Designing a minibinder against a Flavobacterium NIPSNAP protein

The binder covers a surface of the Flavobacterium NIPSNAP protein made up of an exposed strand edge and neighbouring helices, where hydrophobic side chains lie among charged ones. The binder has 71 residues, forming three helices and a short strand. All structures and binding effects here come from computation, not experiment.

Target sequence: MITCHLKYTIDPYLVSLFEQYGKLWIDLVNRFGGQHHGYFLPSEGANNIPYALFSFPSLAEYESYRKSILTDKECIEAFKLGEQSKCILSYEGTFLRPVLN

Starting binder: QLSKEEKLFFEAMQVVEDYEQKLREEALSNEGSGTWTVDRDESYKVVENFYKKNGSSSKQASTVHASVFAP

In silico complex, binder last:
């Protein structure tokens, strides 16, 4: 089990569009064999640094997921929503080993 | 049958994913930091260069970039 941690930098005027984008990807990641843990935005003020966490059984399955979404109709529509908003300026990714009860 | 534009769109999406996968592989290598960063402006250059090599306009590159810049 690996967990992907994403740190986004987004346009602070487009936070609501990022939220719509994140809700779609929760469902899509879960469809492709992942477990999405959610998107996390700052609780106070206008802050443009949201986080996401999701898990896959292995790095190989994560890489397979990345290839599979390129040809999936719903994923392509989600990509277009992300671009149309242009809310994501960059992201930083890290793979973590989860320690859970 | 896919049009020429549709074929280039799917090829451009693959090119951007290959770019991002390379960044992940470099970060996870023995010399890597364990963290990778994908910047919108750098991803756009990758898409723009692909379309330029294929005799297409920057407008097409902007459309594809919008489609593939996400995890």
């Amino acid at each position: 089990m690996i967990t992907c941690h994403l740190k986004y930098t987004i346009d602070p005027y487009l936070v609501s569009l990022f939220e719509q984008y994140g809700k779609l990807w929760i469902d899509l990641v879960n469809r492709f064999g992942g477990q999405h843990h959610g998107y996390f935005l700052p609780s106070e003020g206008a802050n443009n640094i949201p986080y996401a966490l999701f898990s896959f059984p292995s790095l190989a399955e994560y890489e397979s997921y990345r290839k599979s979404i390129l040809t999936d109709k719903e994923c392509i529509e989600a990509f277009k929503l992300g671009e149309q908003s242009k809310c994501i300026l960059s992201y930083e990714g890290t793979f973590l080993r989860p320690v859970l009860n | 049958q896919l049009s020429k534009e549709e074929k280039l769109f799917f090829e451009a999406m693959q090119v951007v994913e290959d770019y991002e996968q390379k960044l992940r592989e470099e970060a996870l290598s023995n010399e890597g930091s364990g963290t990778w960063t994908v910047d919108r402006d750098e991803s756009y250059k990758v898409v723009e260069n692909f379309y330029k090599k294929n005799g297409s306009s920057s407008k097409q590159a902007s459309t594809v970039h919008a489609s593939v810049f996400a995890p």

Mutated positions always belong to the binder, and the residues they contact belong to the target. The working design is the best so far, and each candidate is built on it.

1. Glu20Trp/Thr63Ile replaces a first-helix glutamate that salt-bridges to target Arg66 and hydrogen-bonds to Tyr91, and a third-helix threonine with no steady contact. The candidate scores above the start and becomes the working design. Trp20 keeps the Tyr91 bond and lies against Tyr62 and Arg66, while Ile63 reaches Phe79 and Lys80. Added nonpolar contact at either site may outweigh the lost salt bridge.

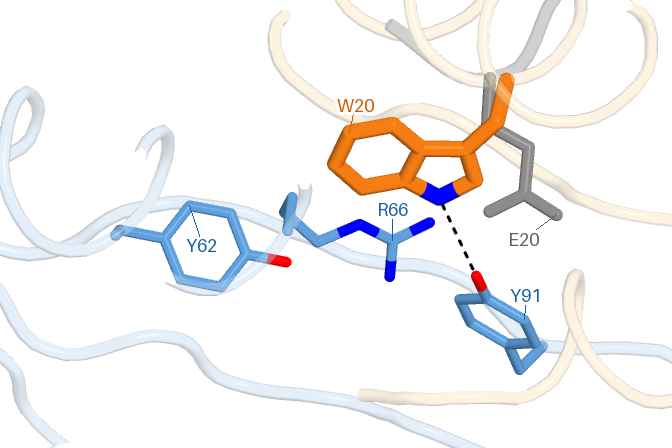
Glu20Trp near target Tyr62, Arg66 and Tyr91, with the old side chain gray, the new one orange and target residues blue. These views use one predicted model apiece and draw its polar contacts as dashes; the text counts only contacts that most of the models share.

2. Met13Leu/Trp36Tyr alters a first-helix contact with target Leu70 and Phe79, and a strand residue covering Cys4, Gly93, Thr94 and Phe95. It scores level with the working design and is not kept. Leu13 retains both partners, and Tyr36 trades Cys4 and Thr94 for Tyr91 while preserving the backbone bond to Gly93, so both look like workable substitutes.

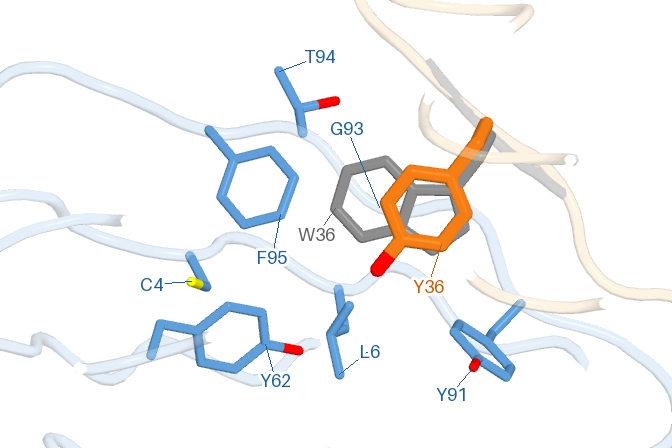
Trp36Tyr beside target Tyr91, Gly93 and Phe95.

3. Gln21Phe/Arg24Pro/Leu28Trp/Ile63Lys changes two polar partners of target Glu63, a leucine on Phe95 and the isoleucine on Phe79 and Lys80. It is predicted to weaken binding greatly. Phe21 finds Arg66 and Trp28 adds Leu59, but Pro24 and Lys63 make only glancing contact. Proline probably strains the first helix, and lysine suits the Phe79 patch poorly.

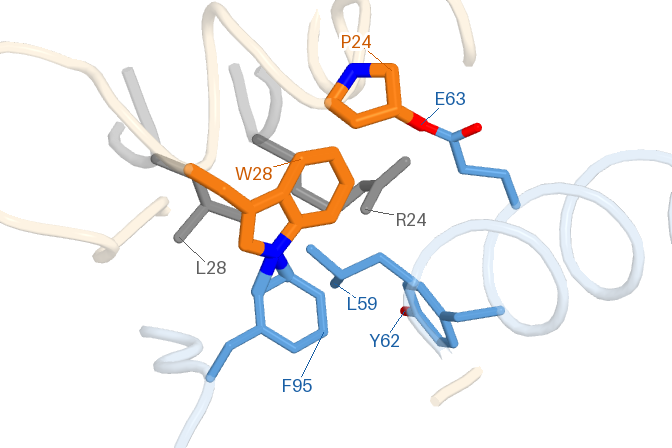
Arg24Pro and Leu28Trp near target Leu59, Glu63 and Phe95, with the old binder overlaid on the new pose.

4. In Met13Tyr/Glu17Tyr/Arg24Asp/Trp36Gly, the old residues supply packing on target Leu70, Phe79 and Phe95 and salt bridges to Arg66 and Glu63. The result is far inferior by the score. The binder shifts, Tyr13 moves to Lys67, Tyr17 and Asp24 have no steady partner, and Gly36 only grazes the strand. Losing several anchors together is the likely cause.

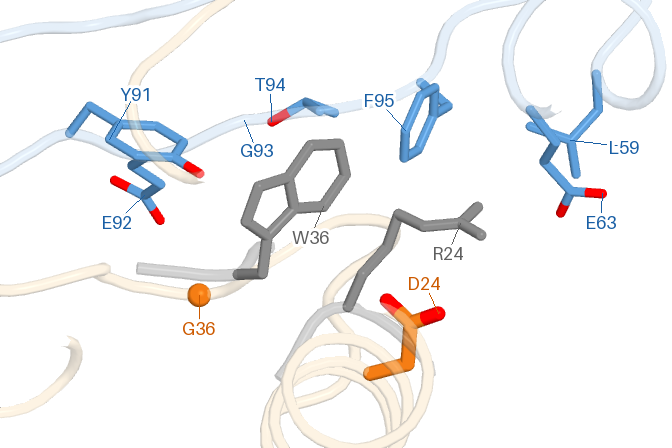
Trp36Gly and Arg24Asp near target Glu63, Gly93 and Phe95.

5. Phe10Ile/Met13Lys/Glu17Arg/Ile63Met changes residues resting on target Thr71, Ile76, Leu70, Phe79 and Lys80, along with the bridge to Arg66. This candidate scores far below the working design. Arg17 pairs with Glu63 instead, but Ile10 loses contact and neither Lys13 nor Met63 holds Phe79. The new charge pair apparently cannot replace the hydrophobic cover.

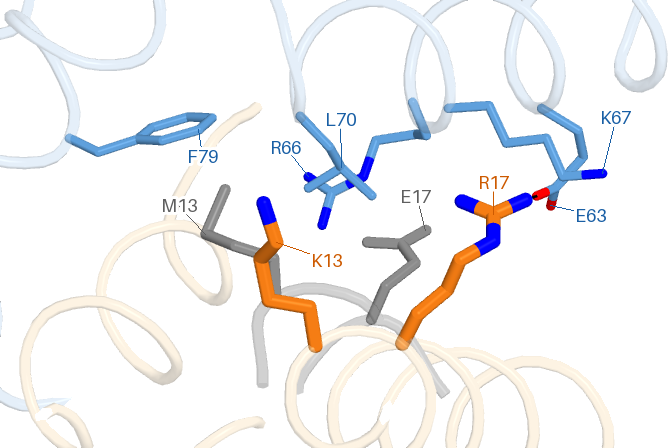
Glu17Arg and Met13Lys near target Glu63, Arg66 and Leu70.

6. Met13Leu/Gly34Thr/Val38Phe/Phe69Tyr revisits the methionine on target Leu70 and Phe79, and changes a loop glycine bonded to Thr94, a strand valine paired with Tyr91, and a ring on Ser85, Ile88 and Tyr91. Binding is predicted to weaken. Thr34 and Phe38 lose their backbone hydrogen bonds, and Tyr69 leaves Ser85. The bulkier residues may disturb the strand pairing.

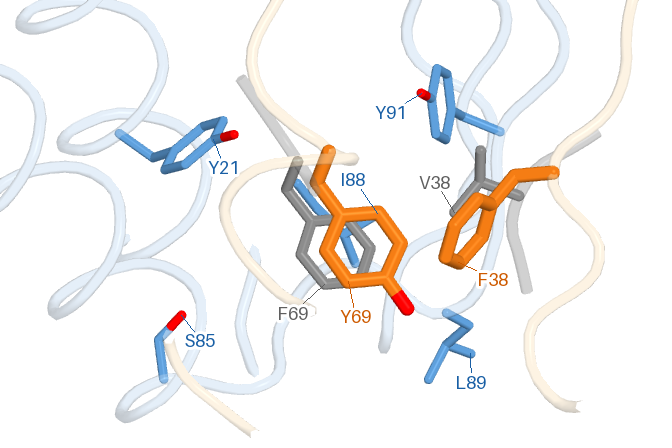
Phe69Tyr and Val38Phe near target Ser85, Ile88 and Tyr91.

7. Met13Leu/Gly34Ile again changes the contact with target Leu70 and Phe79 and the glycine bonded to Thr94. The score is essentially unchanged, so the working design stays. Leu13 holds both partners while Ile34 loses the bond. That bond seems dispensable, which points to position 38 or 69 in candidate 6.

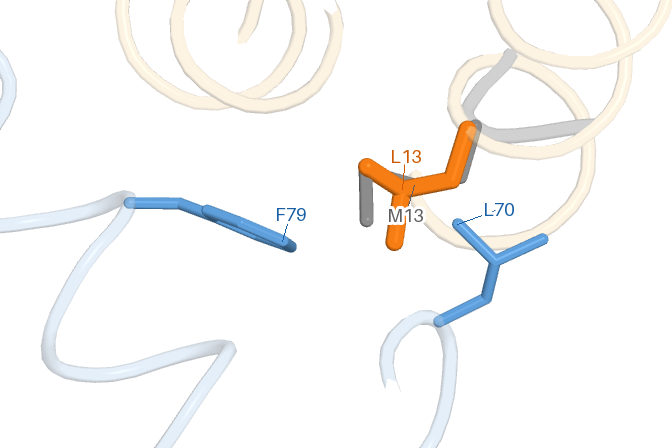
Met13Leu beside target Leu70 and Phe79.

8. Arg24Gln/Phe69Leu replaces the arginine that bridges to target Glu63 and touches Phe95, and the ring on Ser85, Ile88 and Tyr91. The candidate is about equal by the score and is set aside. Gln24 keeps only Phe95, and Leu69 only a backbone bond to Tyr21. The contacts do not explain why these losses cost so little.

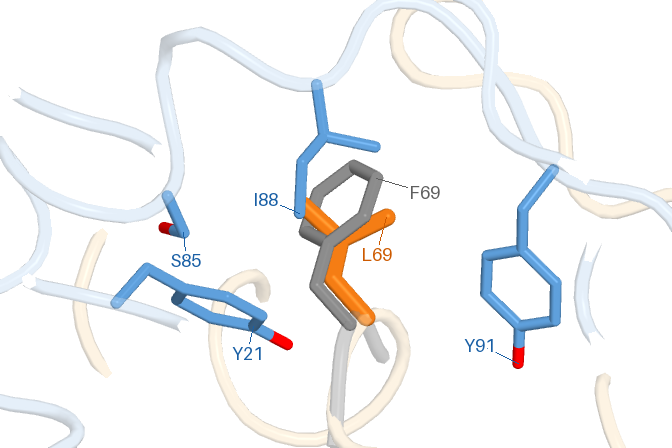
Phe69Leu near target Tyr21, Ile88 and Tyr91.

9. Thr35Ile/Trp36Tyr/Ser62Gly/Val68Ala changes a loop threonine grazing target Gly93 and Thr94, the tryptophan over Gly93 and Phe95, a serine without steady contact, and a valine whose backbone bonds to Tyr91. It is predicted to strengthen binding and becomes the working design. Ile35 lies against Glu92 and Thr94, Tyr36 adds Tyr91, Gly62 brushes Glu83 and Ala68 keeps the bond, although Trp20 leaves Tyr62 and Arg66. Closer packing along the strand may help, but no mutation is isolated.

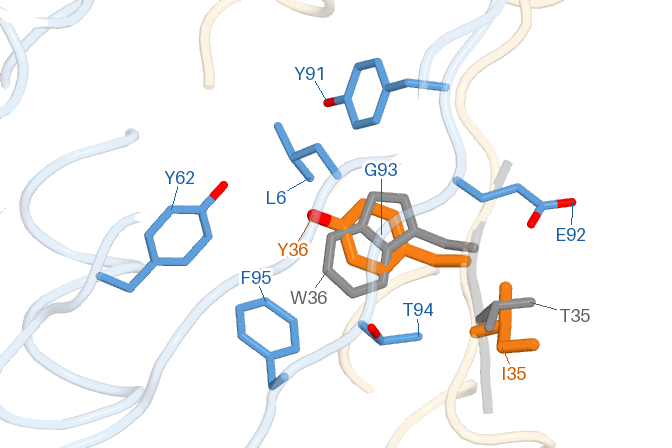
Trp36Tyr and Thr35Ile along target Tyr91, Glu92, Thr94 and Phe95.

10. Tyr36Glu/Ala68Val replaces the ring on target Tyr91, Gly93 and Phe95 and restores valine where the backbone bonds to Tyr91. It scores below the working design. Both backbone bonds survive, but Glu36 makes no packing contact, probably because a carboxylate is a poor match for this aromatic surface.

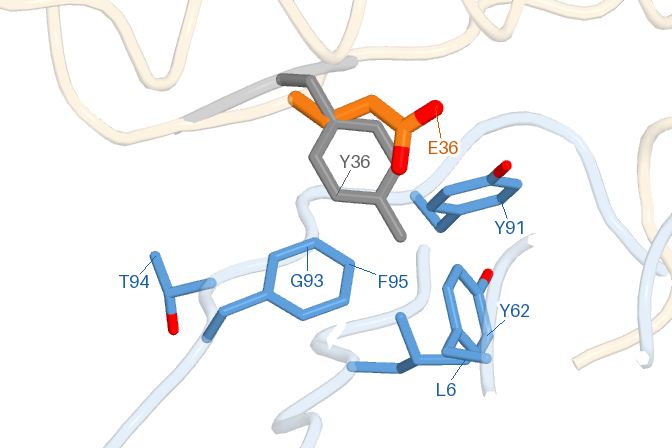
Tyr36Glu near target Tyr91, Gly93 and Phe95.

11. Gln21His/Arg24Tyr/Ala70Gln/Pro71Val changes two partners of target Glu63 and the last two residues, which sit by Trp25 and bond through their backbone to Arg66. By the score, it is inferior. Tyr24 and Gln70 gain partners, but His21 loses the glutamine's bond to Lys67 and the tail loses its backbone bonds. Those bonds may matter more than the added bulk.

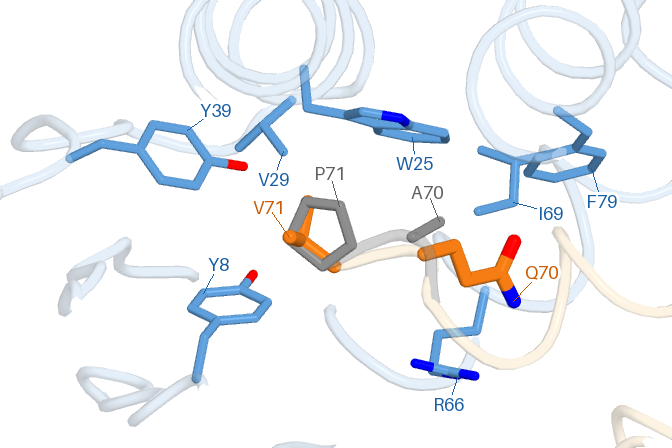
Pro71Val and Ala70Gln near target Trp25, Arg66 and Phe79.

12. Phe10Tyr/Arg24Ser/Ile63Pro/Ala70Ser alters contacts with target Thr71 and Ile76, with Glu63 and Phe95, with Phe79 and Lys80, and with Trp25, respectively. Much weaker binding is predicted. Ser70 keeps its contacts and Tyr10 retains Ile76, but Ser24 scarcely reaches Phe95 and Pro63 leaves Phe79 and Lys80. Proline may also distort the third helix.

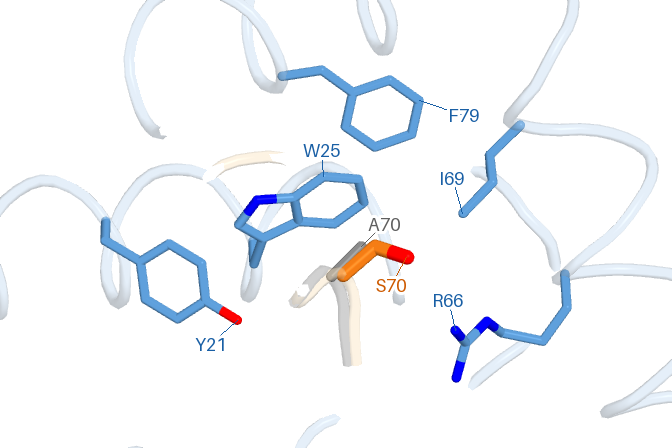
Ala70Ser near target Trp25, Arg66 and Phe79.

13. Gly62Lys/Ala66Lys replaces two small third-helix residues, one brushing target Glu83 and the other lying on Phe79 and Glu83. The pair scores below the working design. Neither lysine forms a salt bridge with Glu83, and the backbone bonds from binder Ser67 and Ala68 disappear. This close approach probably leaves little room for long side chains.

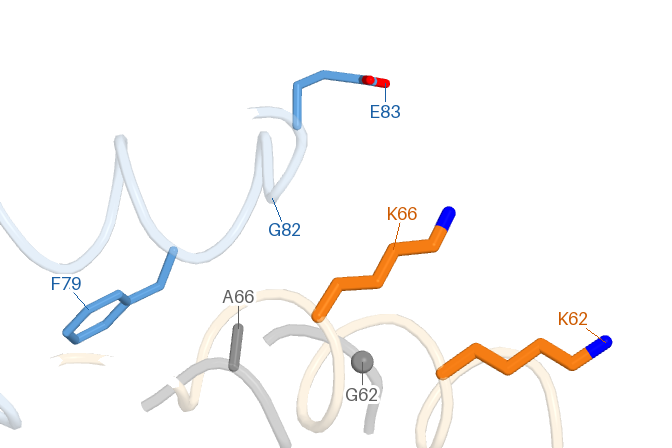
Ala66Lys and Gly62Lys near target Phe79, Gly82 and Glu83.

14. Glu17Lys/Arg24Glu/Ile35Val/Pro71Ala reverses the charges facing target Arg66 and Glu63, and trims residues on Glu92 and Thr94 and on Trp25, Val29 and Phe54. It proves far inferior by the score. Both salt bridges vanish, Val35 loses Thr94, and Ala71 packs against Phe54 alone. Mismatched charges and thinner packing could both contribute.

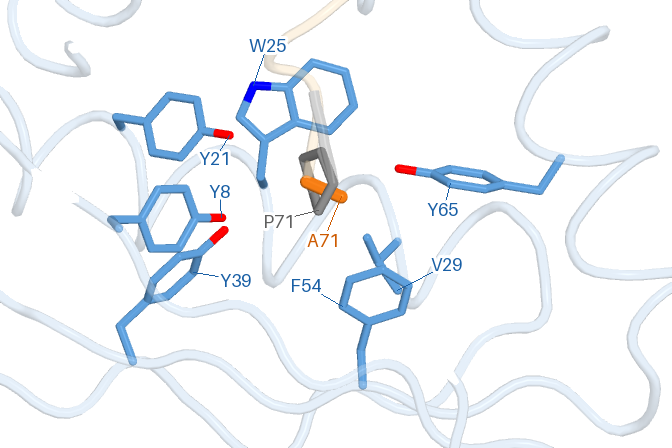
Pro71Ala among target Trp25, Val29 and Phe54.

15. Gln21Arg/Leu28Val/Tyr36Arg/Val38Leu changes the partner of target Glu63 and Lys67, the leucine on Leu59 and Phe95, and two strand residues touching Tyr91. The change is predicted to weaken binding. Arg21 bridges to Glu63 and Leu38 keeps its pairing, but Val28 loses contact and Arg36 leaves Tyr91. Reduced hydrophobic cover is a plausible reason.

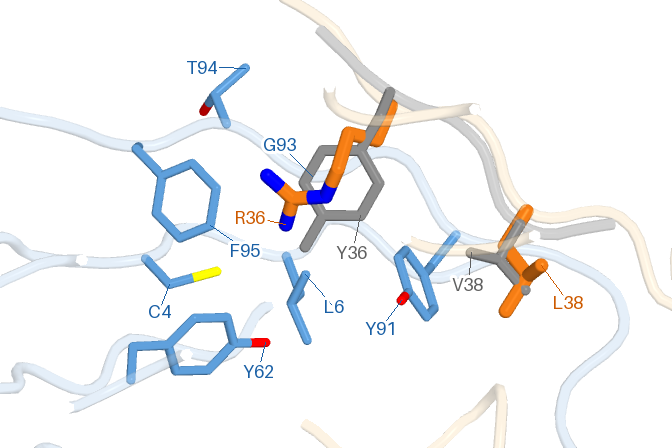
Tyr36Arg and Val38Leu along target Tyr91, Gly93 and Phe95.

16. Met13Tyr/Ile35Leu changes the residues on target Leu70 and Phe79 and on Glu92 and Thr94. It scores far below the working design. Tyr13 keeps both partners and Leu35 loses only Glu92, so the contacts hardly account for the size of the drop. Tyrosine may be too bulky at position 13.

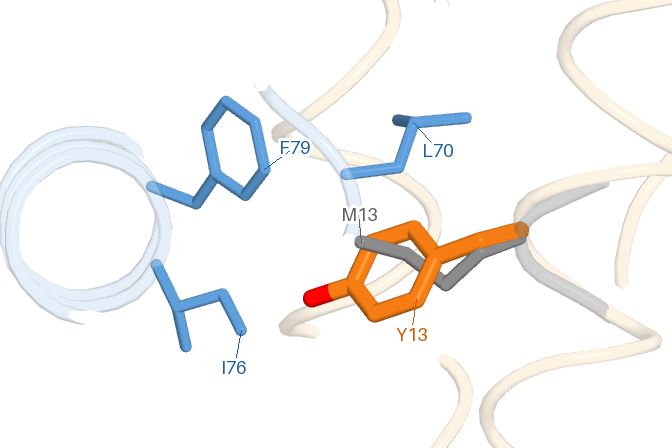
Met13Tyr near target Leu70, Ile76 and Phe79.

17. Glu17Asp/Gln21Ser/Arg40Leu/Pro71Leu alters partners of target Arg66, Lys67, the Lys86 backbone and the Trp25 pocket, respectively. The candidate is inferior by the score. Asp17 bridges to both Arg66 and Lys67, and Ser21 bonds to Glu63, but Leu40 loses the Lys86 bond and Leu71 leaves Trp25 and Val29 for Leu6 and His36. A poorer fit of the tail may contribute.

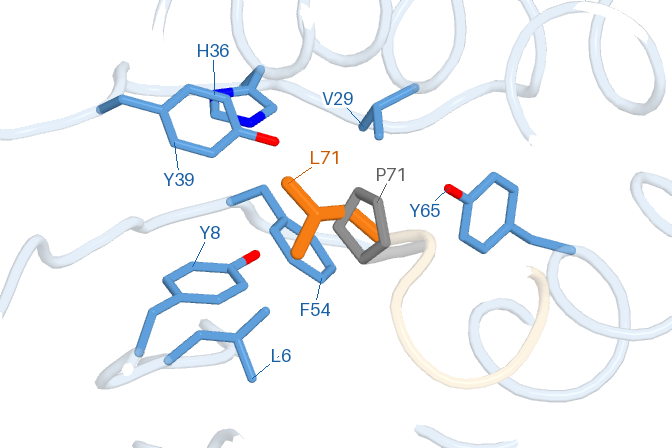
Pro71Leu near target Leu6, Val29, His36 and Phe54.

18. Met13Leu/Ile63Thr changes two residues that share target Phe79, the first also touching Leu70 and the second Lys80. Weaker binding is predicted. Leu13 now misses Leu70, while Thr63 keeps both partners with less nonpolar surface. Since Leu13 was tolerated in candidates 2 and 7, the threonine is the likelier cause, though the background differs.

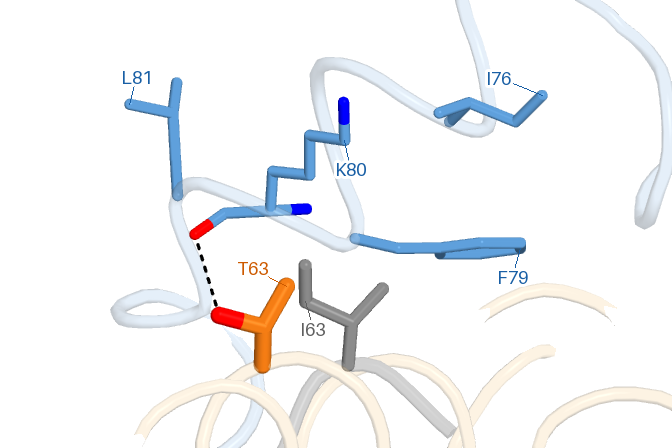
Ile63Thr beside target Phe79 and Lys80.

The best design is candidate 9, carrying Glu20Trp/Thr35Ile/Trp36Tyr/Ser62Gly/Thr63Ile/Val68Ala. It scores far above the start, and its interface is predicted with confidence.

Final binder: QLSKEEKLFFEAMQVVEDYWQKLREEALSNEGSGIYTVDRDESYKVVENFYKKNGSSSKQAGIVHASAFAP

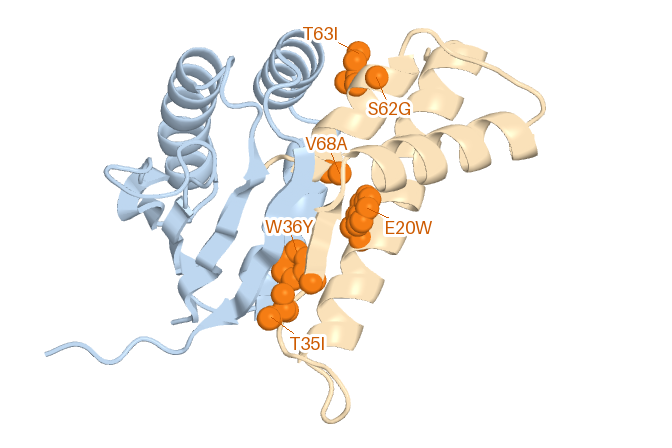
The final complex, with the target pale blue, the binder pale orange and side chains that differ from the start as orange spheres.

The predictions favor hydrophobic cover of target Leu70, Ile76 and Phe79, supplied by binder Phe10, methionine or perhaps leucine at 13, and Ile63. Along the target's strand edge, they favor backbone pairing through binder positions 36, 38 and 40, with Ile35, an aromatic residue at 36 and Val38, while Leu28 covers target Leu59 and Phe95. An acid at binder position 17 suits target Arg66, and Arg24 suits target Glu63, though glutamine is tolerated there. Small residues fit binder positions 62 and 66, and Pro71 fills the pocket of target Trp25, Val29 and Phe54. Judging from mutations that were all tested in combination, the things to avoid are proline within the helices, reversed charges at 17 and 24, tyrosine at 13, and charged residues on the hydrophobic patches.